Two Helices Against a Mixed Surface on MraZ

The target here was MraZ from Alphaproteobacteria, a transcriptional regulator that binds DNA. The chemical problem was that the chosen site offered no single kind of surface. Oily side chains, several of them methionines, sat beside a scatter of acids, with an arginine among them and polar loops at the rim. A binder had to bury the greasy parts, answer the charges, and avoid stranding polar groups where water could no longer reach them.

The structures and the outcomes were all computed, not measured: each effect reported here rests on how a structure prediction model rated the interface. Whether any of these designs really binds is unknown.

The target's sequence was: MRLVEAGARRSGGCGMRRGAGARFFGSYTNKIDAKGRLATPAAFRRVLDLASENVIYCLPSTEEPCLECGGADYIDYLLSMIEDLDPYSEKRIALERAMATQMTPVTTDTEGRINLPENLRKHAQLNGQALFAGHIRNFQIWNPDLFEAPLDEAKKIANEAKRSLRNPKETGGAE

The starting binder, a 68-residue minibinder, was: SAEEREERLERVLDTYIRILINFLRYLAENADNMSDEQIASIIRTIIRLIRRIERVIRRLAELEEEEQ

Predicted complex (target, then binder):
Amino acid sequence: MRLVEAGARRSGGCGMRRGAGARFFGSYTNKIDAKGRLATPAAFRRVLDLASENVIYCLPSTEEPCLECGGADYIDYLLSMIEDLDPYSEKRIALERAMATQMTPVTTDTEGRINLPENLRKHAQLNGQALFAGHIRNFQIWNPDLFEAPLDEAKKIANEAKRSLRNPKETGGAE
Amino acid sequence: SAEEREERLERVLDTYIRILINFLRYLAENADNMSDEQIASIIRTIIRLIRRIERVIRRLAELEEEEQ
Repeated sequence: MRLVEAGARRSGGCGMRRGAGARFFGSYTNKIDAKGRLATPAAFRRVLDLASENVIYCLPSTEEPCLECGGADYIDYLLSMIEDLDPYSEKRIALERAMATQMTPVTTDTEGRINLPENLRKHAQLNGQALFAGHIRNFQIWNPDLFEAPLDEAKKIANEAKRSLRNPKETGGAE
Repeated sequence: SAEEREERLERVLDTYIRILINFLRYLAENADNMSDEQIASIIRTIIRLIRRIERVIRRLAELEEEEQ
């Protein structure tokens, strides 16, 4: 962190460029109304309002049955990832396809409701309810039945680490 | 290699242009349902993408000069 030692410079300089964007925390479940509209959680609405964001860019996640959603700063982040990734990696190709063909600048109404296009609703398998999960720089929209809590992911990582400690690095029976 | 760097930049350029067309198409098809402020917000995002496209084109031109 090249500007950490300059507190005033960190708050007004490079940190502002990368860390000044919207920040989303927590999870919230809202109902989808009869017309297919979905209310943005009040906490996320406040974040968007403070960032002067009145358009939410939504795309299907390439790895999970959810939507990735964010403001213009999130789009800049994704575009930078495309520049940095190996042009032939599966991750880059999938991200390029999602952004080029399915990313939608969804507008919010004055009450904070959005209307997701059908292809995005189908990707996330939304039915009656949607869970908004904060992801710091962006947020995700999930079918609540499919959402895997962070604790469950931590359990997977711990189990993989235990397996690595028991089995890897075997060199002909020096176990 | 210079050839690999050029291919990388050309693919980035193609991707950015496809995203730009996606945004422009969406705007053309949905502007009647948007406020002026929302349209302006999308246009600002488009302008930032165009600036990235210009930067990539400049880098491609620089690579061609270095190869010659």

Two of the binder's helices did the work. Along helix 1, R8 and R11 lay near the target's P87, Y16 met the target's L79 and E83, I19 rested on the target's M99 and A100, and F23 and Y26 reached the target's Y57 and P105. On helix 2, L49 covered the target's L79, while R48, R52 and R55 faced the target's acids D76 and E83. Replacements were tried one candidate at a time, each on the best design so far.

The first candidate carried R8K, near the start of helix 1. With that replacement made, binding would probably have been untouched, so the starting design stayed in place. R8 had hydrogen-bonded to the backbone of the target's E83 and D84 and rested on P87. K8 kept the contact with P87 and the bond at E83. Both side chains are long and positively charged, which may be why the swap cost so little.

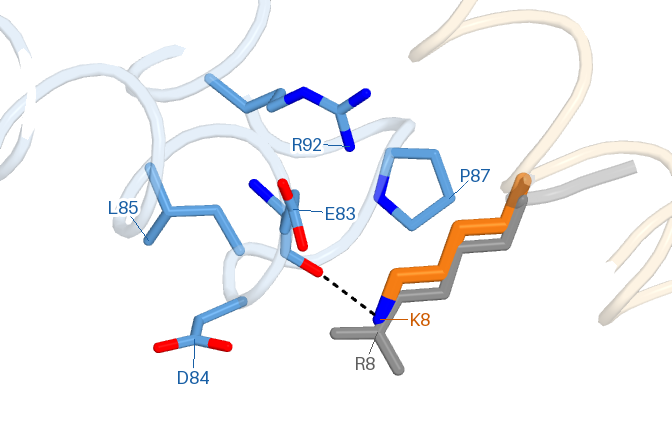
Close-up of R8K, old side chain gray and new one orange, with the target's E83, D84, L85, P87 and R92 in blue. Dashes in these pictures mark polar contacts in a single prediction; the text goes by what most predictions agree on, which may be fewer bonds.

The next candidate was I19A/E37A, one replacement in the middle of helix 1 and one early in helix 2. Set against the best design so far, it underperformed by a wide margin in the predictions, and was dropped. I19 had covered the target's M99 and A100, and A19 hardly reached them. Position 37 had only a faint contact with the target's N54 before and after. Contacts from V12, S41 and I42 were also lost. The smaller side chain at 19 probably left oily surface uncovered, though the pair was never separated.

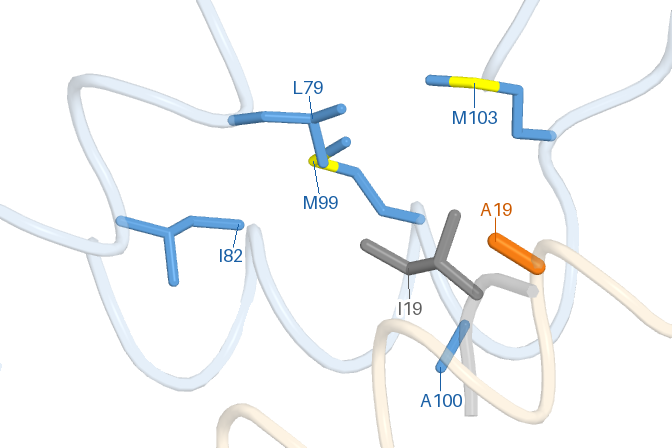
Close-up of I19A, with the target's L79, I82, M99, A100 and M103.

Then came F23Y/R55H, with position 23 in the second half of helix 1 and position 55 far along helix 2. The modelled effect on the binder's hold was much looser, and the best design so far did not change. Y23 still lay against the target's Y57 and M103, and even added P105. R55 had formed a salt bridge with the target's E83, whereas H55 made no steady contact. Losing that charge pair may have hurt, but the two replacements came together and neither can be blamed alone.

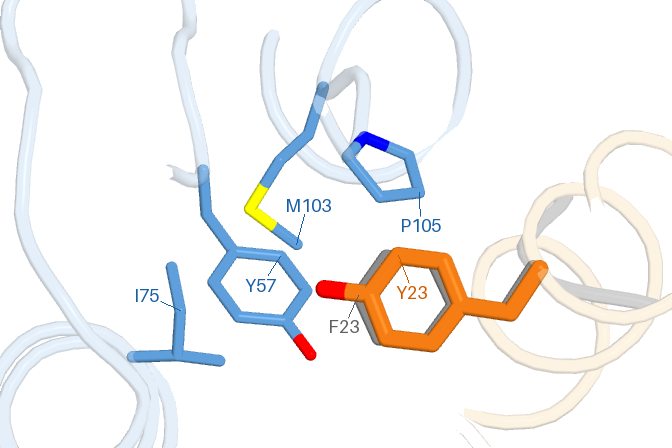
Close-up of F23Y, with the target's Y57, I75, M103 and P105.

Position 19 came up again with I19L. Binding of the target was predicted to deteriorate, plainly though not drastically, and isoleucine stayed. L19 kept M99 and exchanged A100 for M103, while V12 lost E83 and Y26 lost its hydrogen bond to the backbone of the target's P105. Leucine is as oily as isoleucine but branches differently, so shape may matter here as well as greasiness.

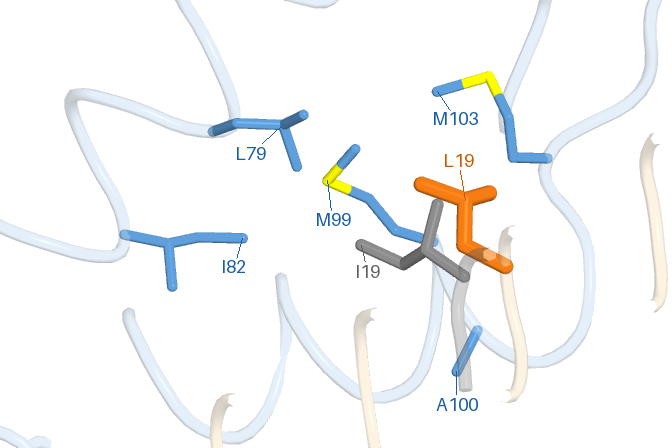
Close-up of I19L, with the target's L79, I82, M99, A100 and M103.

One residue back on helix 1, the next candidate had R18K. Had it been adopted, predicted binding would probably have been unchanged, and it was not carried forward. R18 had only grazed the target's A100, and K18 settled against it a little more firmly. The positive charge was kept, and a small alanine gives either side chain little to hold.

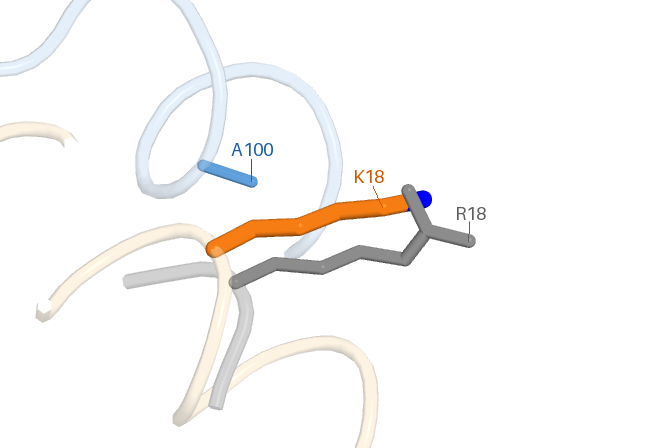
Close-up of R18K, with the target's A100.

The following candidate combined R11H/R18I, both on helix 1. In the predictions it matched the best design so far, which was kept. R11 had bonded to the backbone of the target's P87 and paired with E96, despite sitting near the like-charged R92. H11 retained only a hydrogen bond to E96. I18 now touched A100, and Y26 gained T107 while losing T104. Histidine carries less positive charge than arginine, so a weaker pairing with E96 may have been offset by less repulsion from R92.

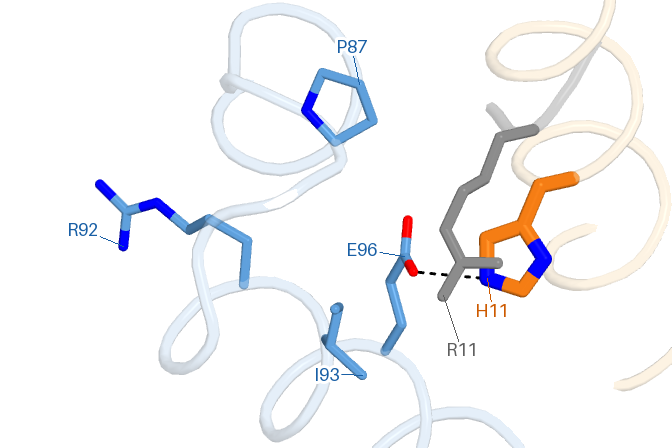
Close-up of R11H, with the target's P87, R92, I93 and E96.

Next was Y16F, near the middle of helix 1. The effect on the binder's hold was predicted to be tighter, and this candidate became the best design so far. Y16 had hydrogen-bonded to E83 and to the backbone of L79 on the target. F16 gave up both bonds but rested on L79, I82 and E83. With oily neighbors on the target, a ring without a polar hydroxyl probably suited the spot better.

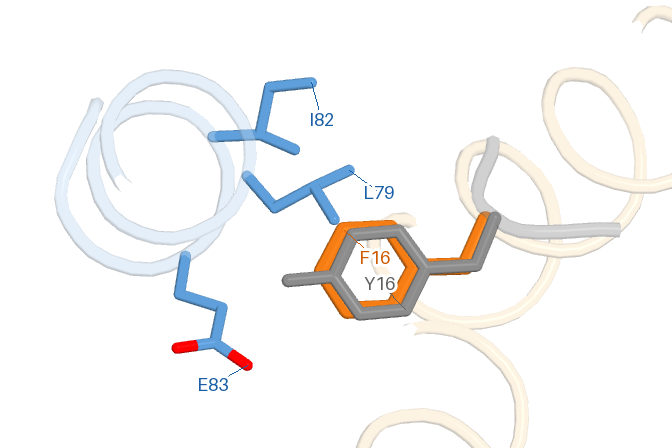
Close-up of Y16F, with the target's L79, I82 and E83.

Across on helix 2, the next candidate had L49Y. Binding after this replacement was computed to deteriorate badly, and L49 was retained. Y49 still met the target's L79 and added I75, and R52 gained a contact with E83, though V12 lost its own. The contact list does not account for so large a drop. Tyrosine is bulkier and more polar than leucine, which may have been a poor match for this oily patch.

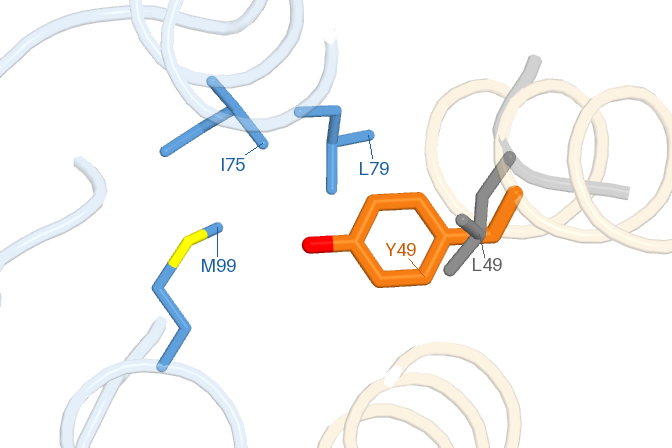
Close-up of L49Y, with the target's I75, L79 and M99.

R8Y/E37R followed, pairing the start of helix 1 with the start of helix 2. If both were made, predicted binding would probably be compromised, and the design with F16 stood. R8 by now bonded to the backbone of the target's E83, D84 and L85. Y8 kept only the contact with P87. R37 gained a hydrogen bond to N54, which evidently did not make up the difference. Losing the charged side chain at 8 may have contributed, but this pair does not isolate it.

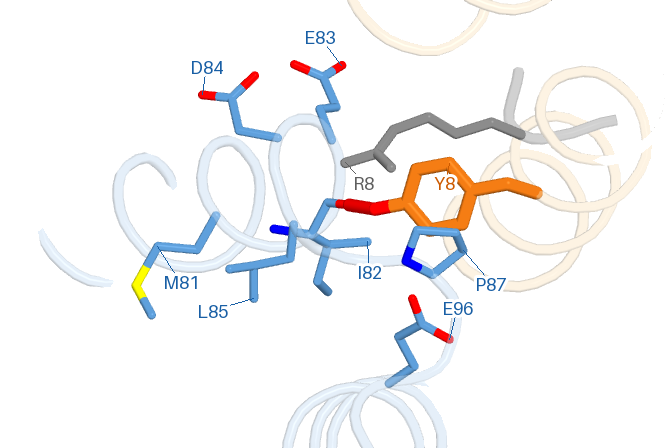
Close-up of R8Y, with the target's M81, I82, E83, D84, L85, P87 and E96.

The next candidate changed position 8 alone, with R8L. It underperformed the best design so far in the predictions, by a plain margin, and was not kept. L8 still lay on the target's P87 but lost every backbone hydrogen bond that R8 had made. Nearby, L9 picked up L85 and V12 moved from E83 to I82. Leucine can neither carry charge nor hydrogen-bond through its side chain, a likely handicap at this polar edge.

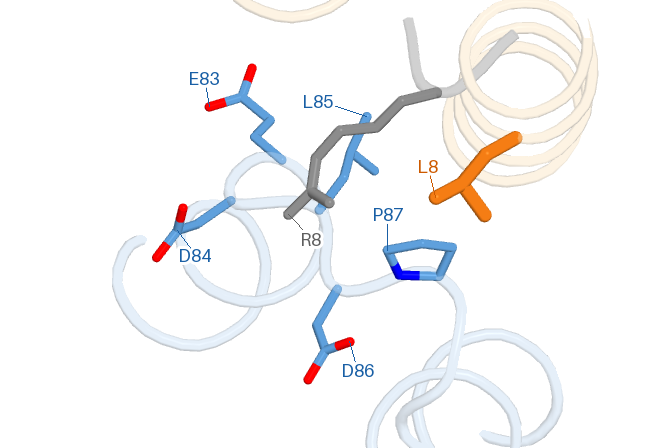
Close-up of R8L, with the target's E83, D84, L85, D86 and P87.

E37K/I42V came next, both on helix 2. The modelled hold on the target was neither tighter nor looser, and neither replacement was adopted. K37 made the same faint contact with the target's N54 as E37 had. V42 still covered V55 and P105, as I42 had. Valine is only slightly smaller than isoleucine and just as nonpolar, which fits the flat result.

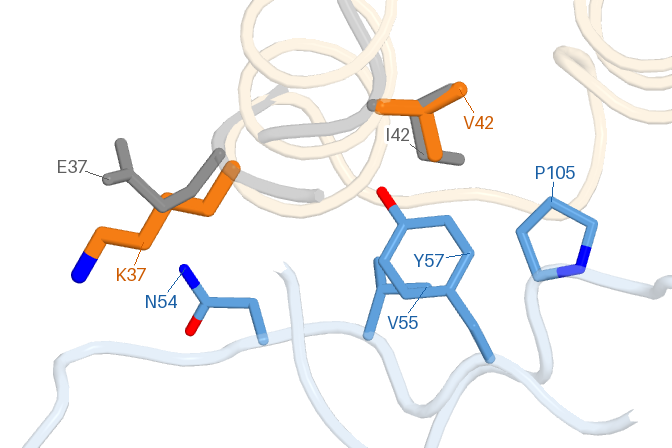
Close-up of I42V and E37K, with the target's N54, V55, Y57 and P105.

R8K was then tried again, this time beside F16. Predicted binding remained comparable, and R8 stayed. K8 kept the target's P87 but showed none of the backbone bonds that R8 had made to E83, D84 and L85. The retained positive charge, close to acidic E83 and D84, may have compensated.

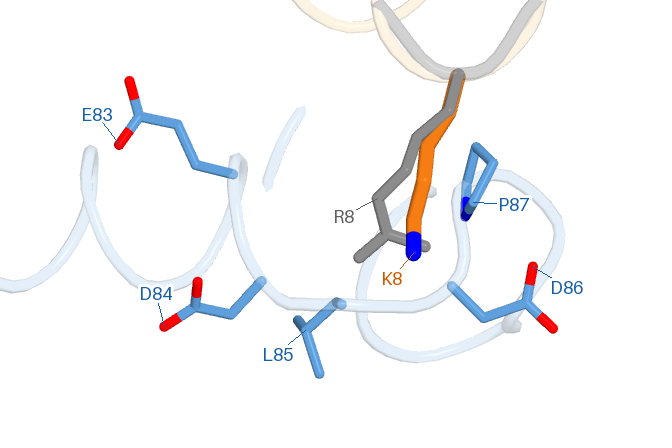
Close-up of R8K, with the target's E83, D84, L85, D86 and P87.

Another pair on helix 1 was R8Y/F16W. With both in place, binding would probably have been severely compromised, according to the model, and the best design so far held. Y8 bonded to the backbone of the target's I82 and touched P87 and R92. W16 kept all of F16's contacts and added a hydrogen bond to E83. The contacts at these two positions do not explain the fall. Tryptophan's extra bulk may have been hard to accommodate, but R8Y was there too.

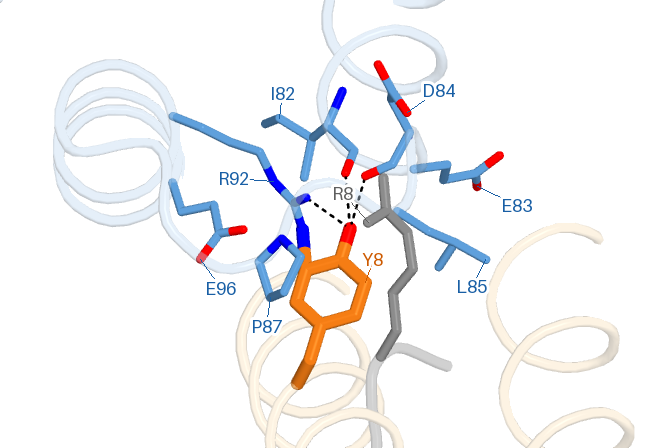
Close-up of R8Y, with the target's I82, E83, D84, L85, P87, R92 and E96.

The next candidate was R8D/Y26F, at the start and in the second half of helix 1. It outperformed the best design so far in the predictions and took its place. D8 lost the backbone bonds of R8 but formed a salt bridge with the target's R92, still touching P87. F26 gave up its bond to the backbone of P105 and lay against P105 and T107. Opposite charges at D8 and R92 offer a plausible reason, but the two replacements were never tested apart.

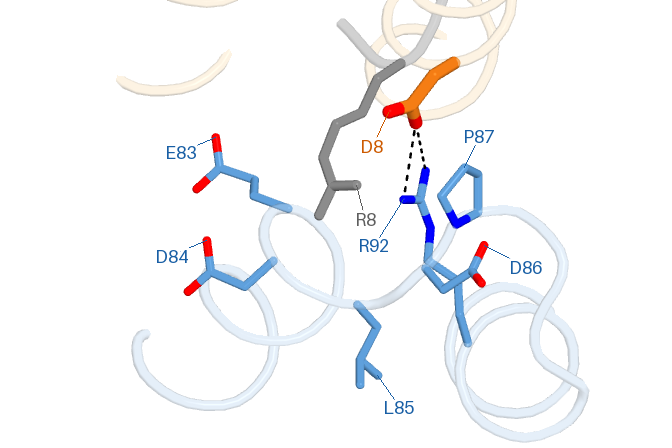
Close-up of R8D, with the target's E83, D84, L85, D86, P87 and R92.

T15V, one residue before F16, was tried on that design. The computed hold was neither tighter nor looser, so T15 was kept. V15 rested on the target's E96 just as T15 had, while F26 lost T107 and I42 lost V55. Threonine and valine are nearly the same size, and T15 was making no hydrogen bond to lose at that stage.

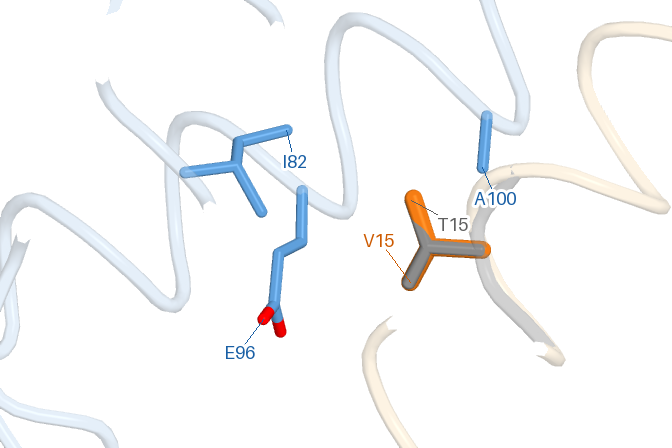
Close-up of T15V, with the target's I82, E96 and A100.

The best design overall therefore carried R8D, Y16F and Y26F, and was predicted to be far better than the starting one. Its sequence was: SAEEREEDLERVLDTFIRILINFLRFLAENADNMSDEQIASIIRTIIRLIRRIERVIRRLAELEEEEQ

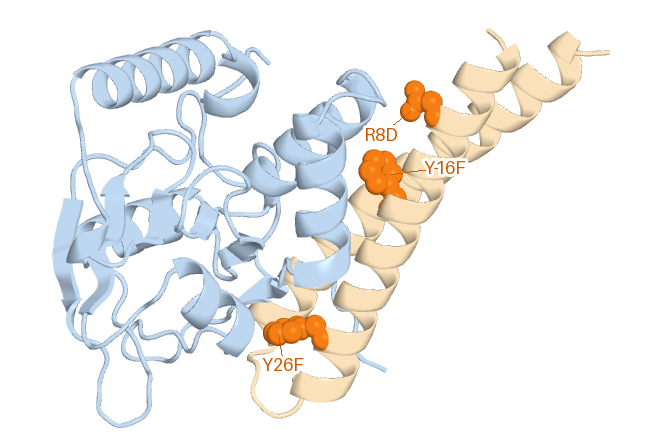
The whole final complex, target pale blue and binder pale orange, with the side chains that differ from the start as orange spheres.

So what did this target want from a binder, as far as the predictions go? They favored an oily center on helix 1. Position 16 did best as phenylalanine, facing the target's L79 and I82. Position 19 favored isoleucine: leucine alone was worse, and alanine was far worse in a pair. On helix 2, position 49 favored leucine over tyrosine, and position 42 seemed to accept isoleucine or valine.

Position 8 favored a charged side chain. Lysine equaled arginine twice, leucine lost ground, and tyrosine appeared only in pairs that did worse. Aspartate, facing the target's R92, arrived in a better pair, so its own share is unknown, as is that of F26. At 55, an arginine facing the target's E83 looks worth keeping, though its loss was tested only alongside F23Y. R48 and R52 also met acids in the final model, but were never varied. Positions 15 and 18 looked forgiving.

The predictions advised against shrinking the side chain at 19, putting tyrosine at 49, or placing an uncharged, oily residue at 8. They also gave a broader caution: a replacement could keep its contacts, or even add some, and still be predicted to bind worse.